Designing a nanobody against Required for excision 1-B domain containing protein

The target is Required for excision 1-B domain containing protein from Neopterygii, possibly a single domain of it.

Target sequence: MMVPTDSKSLIQRFYHLQSERLETYRLFEEGHEAYLRTGPHYDFDHYRQLVHEITQAFCGISKEVLEIKGRLHHEFDRPDLSEHIEKLQSKEKEKLELTARLQLARQQAQDHPEDEDWQEKIQEIKHEIIKNKEALSEIMQDFKYDSEECD

Starting nanobody, numbered sequentially along the chain: QVQLVESGGGLVQAGGSLRLSCAASGRTSSLDVMGWFRQAPGKEREFVAAIEVSLDRIYYADSVKGRFTISRDNAKNTVYLQMNSLKPEDTAVYYCAADDGSSIVALDPRFYKYWGQGTQVTVSS

Predicted starting complex, target first:
Amino acid sequence: MMVPTDSKSLIQRFYHLQSERLETYRLFEEGHEAYLRTGPHYDFDHYRQLVHEITQAFCGISKEVLEIKGRLHHEFDRPDLSEHIEKLQSKEKEKLELTARLQLARQQAQDHPEDEDWQEKIQEIKHEIIKNKEALSEIMQDFKYDSEECD
Amino acid sequence: QVQLVESGGGLVQAGGSLRLSCAASGRTSSLDVMGWFRQAPGKEREFVAAIEVSLDRIYYADSVKGRFTISRDNAKNTVYLQMNSLKPEDTAVYYCAADDGSSIVALDPRFYKYWGQGTQVTVSS
């Protein structure tokens, strides 16, 4: 366990947590793809365990990010950086919702290949995910700019 | 070992409002997610809204965003669904659901262990 003692160390830890978040999404997507291949007799027990583990990982990441947000504000007088993290967490919550909606839509499309509505829903959700990723990228750019403003 | 009881359903004209309540009893201190699903005649049960404590997230189905609001009173172990701008297609039996663990796929009914018996909501033209 590392206990950061300056704002630079906190910012480095924050970037590491964001990298862990990206890896967690990759594992979740890979596991869902494997789950879909077990259809039409889906291995739901295995998927449930995957969701449990992924949920615990996201919860741990979010708790540490929120701790960093609080310390930047209260210990290092950086409410500007804290505000960026607040915006980030809001968009990350949206991303989790979109990911779950995509997973269910993909299962529905696989179960009902004749129903074009599910294919249209999948494309709509993918578009929303792209918009979300663009917003996340902008927030991270603003954070980086502001964090490098002070020497 | 958790029981969920819905209330607040009824008949309302299109454009109107209703507030559903779901009181949880039993071993409720472990509940981390509570939500609402609905089922219209001849259709599959569909997700409406959910609120999660550990992930600090609230979810809505696209069809209800902007019109419905979910909230939770932890002191009363009660979750609410404020339904505004109701449409005839909102007509359904509304079910409260809950689970001990957070789930990033809270819109999937298969992740909820506890279910209420449902309350009828009917929206007339």

All structures and binding effects described here are predicted by computation, and none has been measured in a laboratory.

Variant 1. Our calculations indicate that I104M with R110H, made on the starting design as template, strongly disfavors complex formation. Both positions lie in the binder's CDR3. In the template, I104 rests against target F28, I54, T55, F58 and L96, and its backbone hydrogen-bonds to T55. Binder R110 hydrogen-bonds to target Y35 and Q107 and lies against F44. The variant has no reliable placement on the target, so its contacts cannot be read. Methionine may fit the hydrophobic patch less snugly, and histidine lacks arginine's reach, but either edit could be responsible.

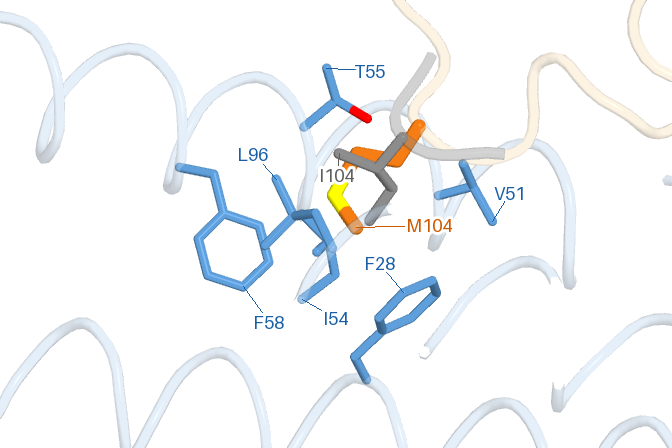
Binder edit I104M among target F28, V51, I54, T55, F58 and L96, with the old side chain gray, the new one orange and target residues blue. The close-ups each come from a single predicted structure, whose polar contacts are dashed; the text goes by what most predictions agree on, which may be fewer bonds.

Variant 2. According to the prediction, L107W with R110Y makes the binder far worse at holding the target. In the template, CDR3 residue L107 fits against target A100, R101 and L104. Tryptophan may be too bulky there, while tyrosine at binder position 110 gives up arginine's charge and flexibility. Again no dependable bound arrangement emerges, so these explanations are tentative. The template is unchanged.

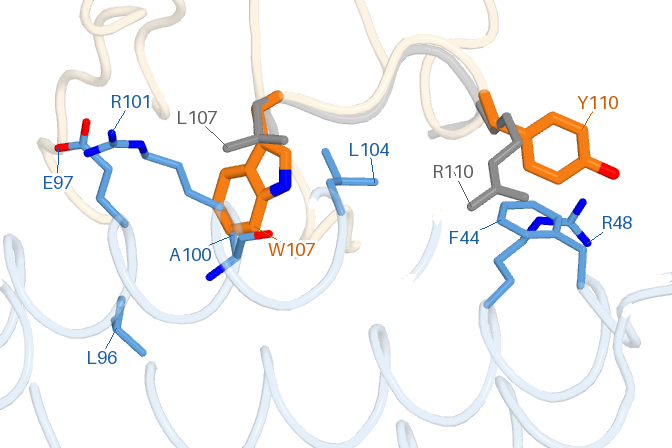
L107W and R110Y laid onto the template's pose, near target F44, R48, A100, R101 and L104.

Variant 3. For Y59R with R110N, predicted affinity falls far below that of the template, which is kept. Binder Y59, in CDR2, lies against target E97. An arginine could in principle pair with that acid, but it gives up the flat aromatic ring, and asparagine is probably too short to reproduce the hydrogen bonds of binder R110. The complex is too uncertain to show what either new residue does.

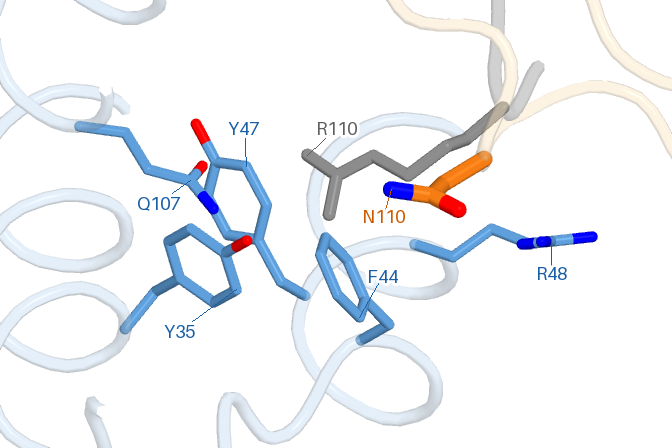
Binder edit R110N with target Y35, F44, Y47, R48 and Q107.

Variant 4. With I104T and L107E applied, binding is expected to be greatly reduced. Both edits replace a hydrophobic CDR3 side chain with a polar one, and neither new residue keeps a stable contact with the target. The binder shifts, and its L55 loses contact with target T55. The likely cause is the loss of nonpolar surface against the target's F28, F58 and L96 patch, its A100 and L104 patch, or both. Neither edit is retained.

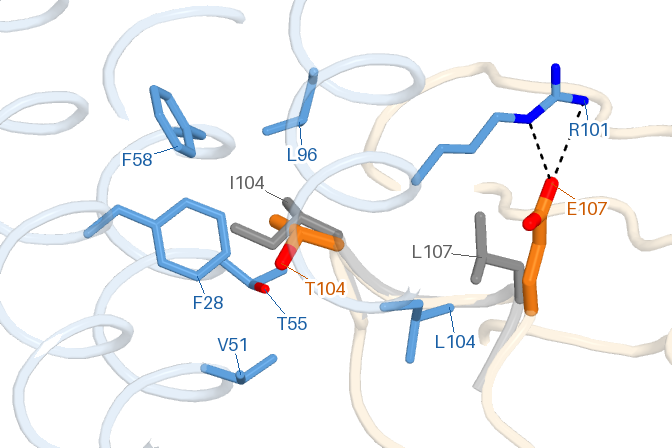
I104T and L107E with target F28, V51, T55, F58, L96, R101 and L104.

Variant 5. Our calculations indicate that L55G with S102E strongly disfavors complex formation. In CDR2, binder L55 covers target T55, F58 and C59, whereas glycine makes no lasting contact. In CDR3, S102 only grazes target T55, and glutamate only grazes T55 and C59. Elsewhere, binder D56 loses its salt bridge and backbone hydrogen bond to target K93, and binder R57 leaves target L96. A new hydrogen bond from binder framework E44 to target Q108 does not compensate. Removing the leucine plausibly loosens CDR2, though the glutamate may contribute. The template stays.

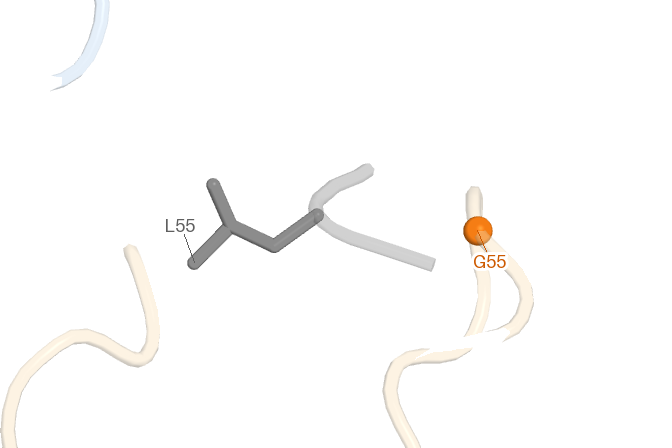
L55G with the old binder laid onto the new pose, where no target residue is close enough to be drawn.

Variant 6. According to the prediction, S102A alone makes the binder about as good at holding the target as before. Alanine brushes target T55 just as serine does, which suggests that the serine hydroxyl adds little at this edge of the interface. The starting design remains the template.

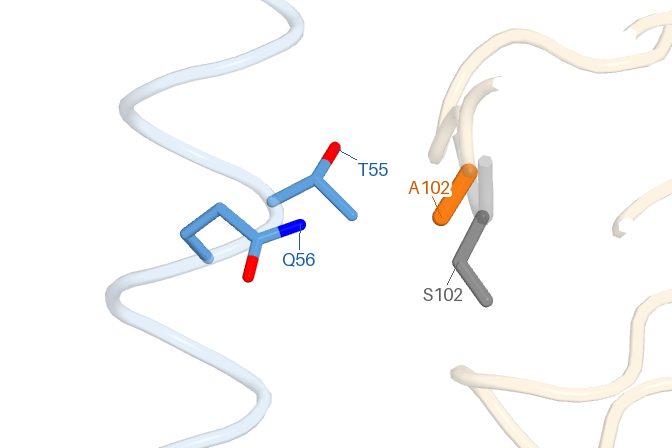
Binder edit S102A beside target T55 and Q56.

Variant 7. For G101E with S102A, predicted affinity improves over the template. Binder G101, in CDR3, has no consistent target contact, but glutamate reaches far enough to hydrogen-bond to target H52. Binder A102 still brushes target T55, while binder L55 loses its contact with that residue. Since S102A alone is neutral, the gain probably comes from G101E and its new polar contact. This variant becomes the template, with both edits carried forward.

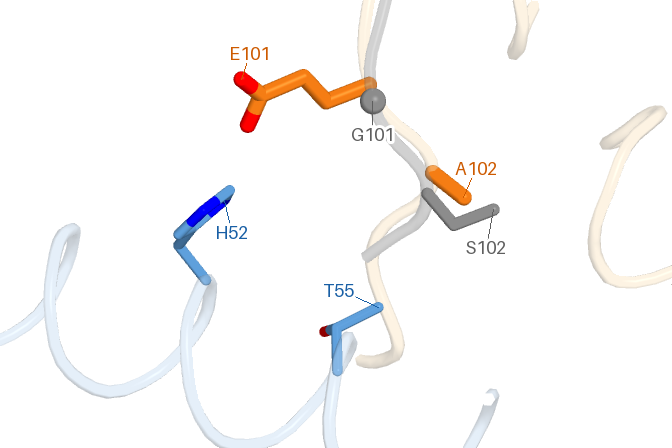
G101E and S102A with target H52 and T55.

Variant 8. With L55N and I104L applied, binding is predicted to be much weaker. Binder L55 touches target C59 in the template, and the polar asparagine holds no steady contact. Leucine at binder position 104 meets the same five target residues as isoleucine, but the backbone hydrogen bond to T55 disappears. Even this conservative swap may therefore alter how the loop sits, although its effect cannot be separated from the loss in CDR2. Both edits are dropped.

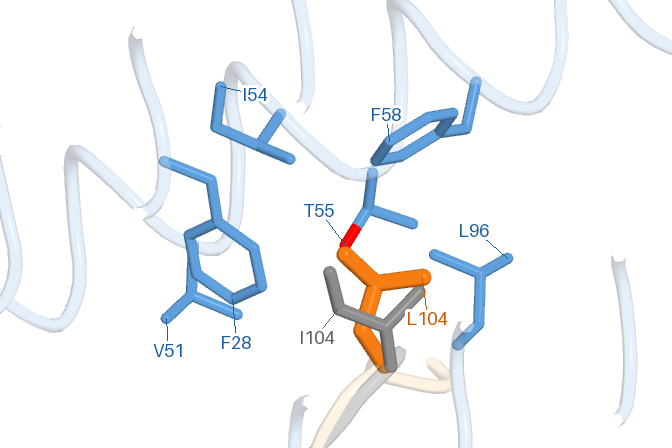
Binder edit I104L among target F28, V51, I54, T55, F58 and L96.

Variant 9. Our calculations indicate that R57Y with R110I strongly disfavors complex formation. In CDR2, tyrosine keeps the contact that R57 makes with target K93 but not the hydrogen bond to its backbone. Isoleucine at binder position 110 still touches target F44 but cannot hydrogen-bond to Y35. Three other CDR3 contacts also go: binder E101 with target H52, binder I104 with target I54, and binder F111 with target F44. This spread suggests that R110 helps to position the whole loop. The template is unchanged.

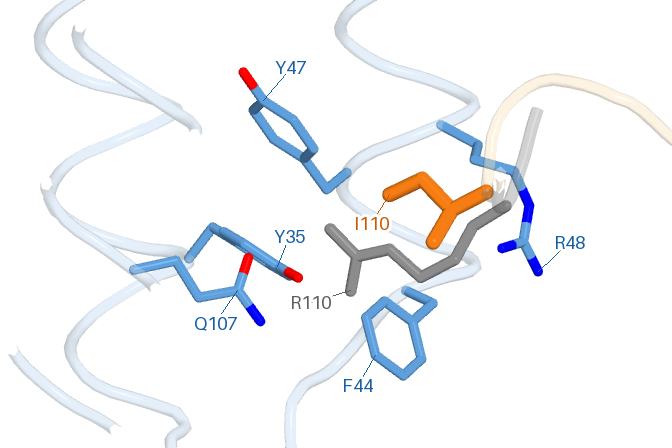
Binder edit R110I with target Y35, F44, Y47, R48 and Q107.

Variant 10. According to the prediction, L107A with F111L makes the binder worse at holding the target. Alanine gives up the contacts of binder L107 with target A100 and R101 and hardly reaches target L104. Binder F111, also in CDR3, lies against target F44, Y47, R48 and V51, of which leucine keeps only F44 and R48. Binder V105 picks up target L104, while binder R57 loses its packing against target K93. The smaller side chains probably leave too much surface uncovered, and neither is kept.

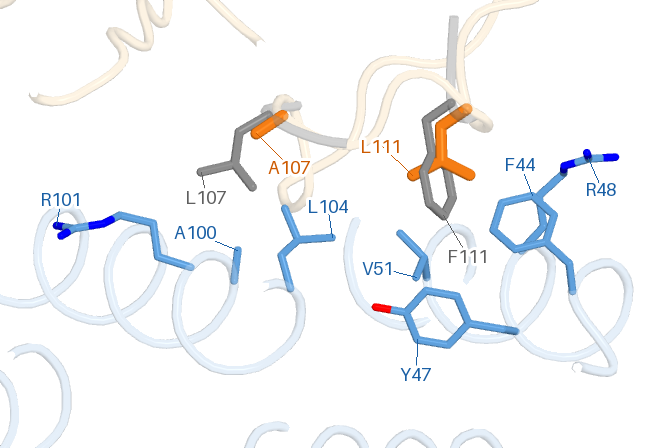
L107A and F111L with target F44, Y47, R48, V51, A100, R101 and L104.

Variant 11. For L55M with R110E, predicted affinity drops far below that of the template, which stays. Methionine preserves the hydrophobic character of binder position 55, near target C59. Glutamate reverses the charge at binder position 110 and cannot donate a hydrogen bond as arginine does. The charge reversal is the more natural suspect, but the variant has no trustworthy placement from which to judge.

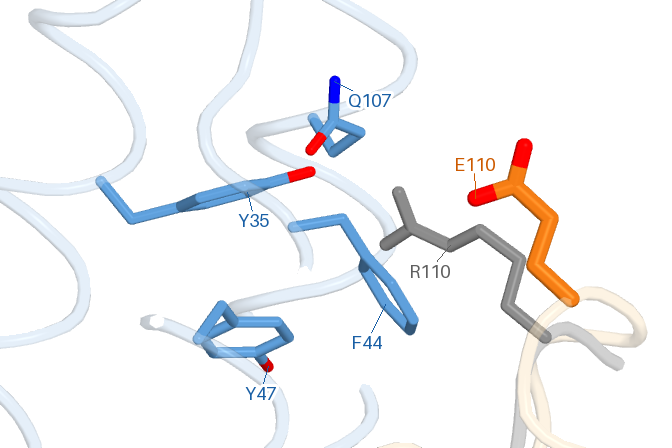
R110E laid onto the template's pose, near target Y35, F44, Y47 and Q107.

Variant 12. With R57Y and F111I applied, binding is expected to be roughly maintained. Binder Y57 loses the hydrogen bond to the target K93 backbone but lies against both K93 and L96. Binder I111 makes only a glancing contact with target F44, so most of the phenylalanine's packing is gone. The contacts do not clearly explain why this is tolerated, though a gain at position 57 could offset a loss at 111. Because R57Y is acceptable here, R110I is the likelier cause of the drop in variant 9. The template is kept.

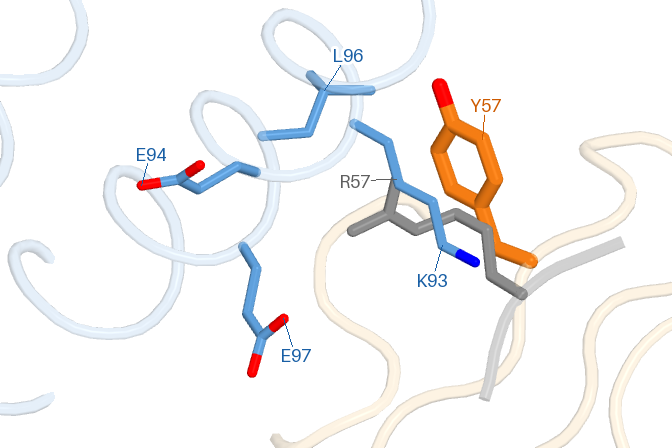
Binder edit R57Y with target K93, E94, L96 and E97.

Variant 13. Our calculations indicate that D32K with V105M strongly favors complex formation. Binder position 32, in CDR1, has no stable target contact as either aspartate or lysine. In CDR3, methionine keeps the contacts of V105 with target V51 and A100 and extends to target L104. Salt bridges appear from binder R57 to target E97 and from binder framework D62 to target K121. Meanwhile, binder E101 loses its bond to target H52, and binder L107 its contact with target L104. The longer methionine plausibly fills the space between the target helices better, but an indirect effect of the charge change at position 32 cannot be excluded. Both edits enter the template.

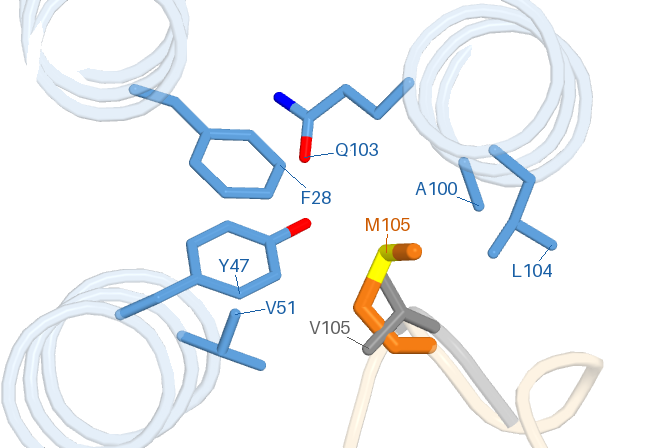
Binder edit V105M among target F28, Y47, V51, A100, Q103 and L104.

Variant 14. According to the prediction, R57V makes the binder better at holding the target. Valine gives up the salt bridge to target E97, keeps the contact with K93 and adds one with L96. Nearby, binder L55 now also packs against target T55, F58 and L96, although binder I104 loses its packing against T55. A compact hydrophobic residue seems to let CDR2 settle more closely, outweighing the lost charge pair. This variant becomes the template.

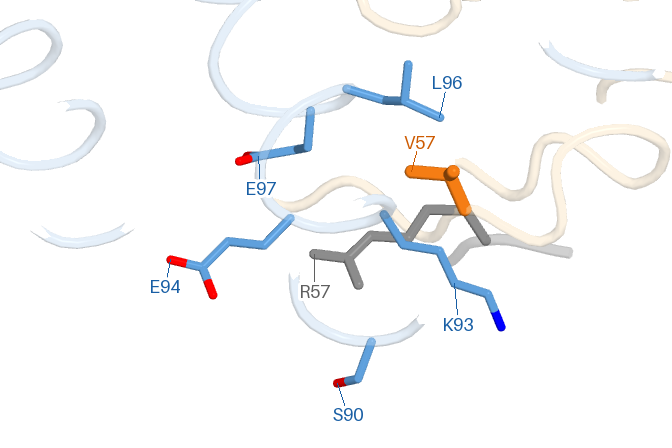
Binder edit R57V with target S90, K93, E94, L96 and E97.

Variant 15. For A102T, predicted affinity stays about level with the template. Alanine only skims target T55 and Q56, whereas threonine sits properly against T55. The extra contact brings no clear benefit, consistent with a peripheral position that accepts several small residues. A102 is retained.

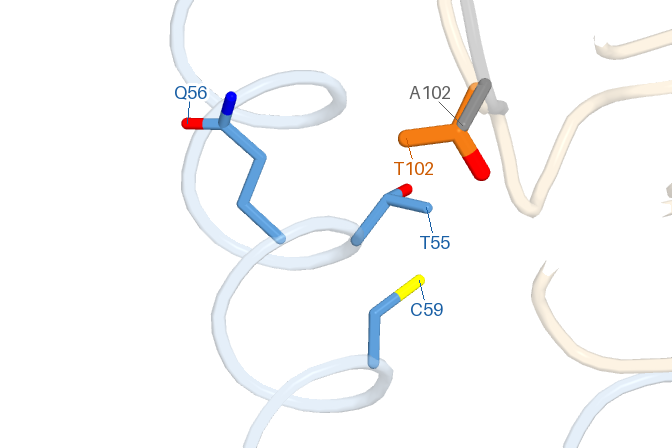
Binder edit A102T beside target T55, Q56 and C59.

The best design overall is variant 14, which carries D32K, R57V, G101E, S102A and V105M. It is predicted to bind far better than the starting design, and its interface is modelled with confidence.

Final sequence: QVQLVESGGGLVQAGGSLRLSCAASGRTSSLKVMGWFRQAPGKEREFVAAIEVSLDVIYYADSVKGRFTISRDNAKNTVYLQMNSLKPEDTAVYYCAADDEASIMALDPRFYKYWGQGTQVTVSS

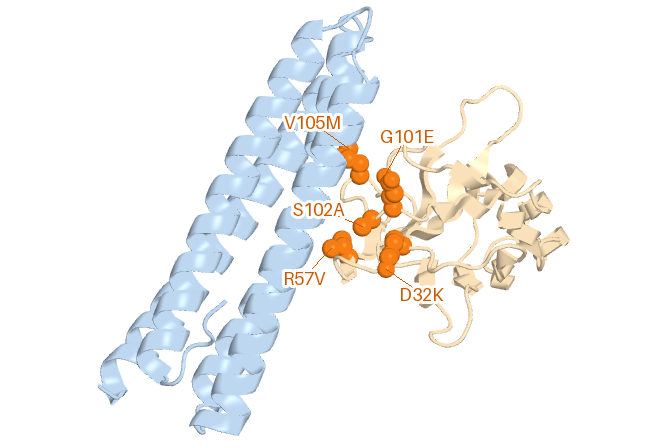
The whole final complex, with the target pale blue, the binder pale orange and the side chains that differ from the start as orange spheres.

On this helical target, the predictions favor a hydrophobic center supplied by CDR3 and CDR2. Binder I104 sits on target F28, F58 and L96, with a backbone hydrogen bond to T55. A longer nonpolar side chain, M105, spans target F28, V51 and A100, and binder L107 covers target A100, R101 and L104. In CDR2, L55 and the compact V57 extend this packing across target T55, F58, C59, K93 and L96. Binder F111 covers target F44, Y47, R48 and V51, although isoleucine is tolerated there alongside R57Y.

Around that center, the predictions favor arginine at binder position 110, against target Y35 and F44, and keep binder Y59 against target E97. The binder's acidic D56 pairs with target K93, and its D62 with target R101 and K121, though neither is varied. Glutamate at binder position 101 appears helpful, even though its bond to target H52 does not persist, and position 102 accepts serine, alanine or threonine. The changes to avoid are replacing R110, altering I104 or L55, and making L107 much smaller, bulkier or charged. Every variant with such an edit is predicted to bind worse, although each also carries a second edit that may share the responsibility.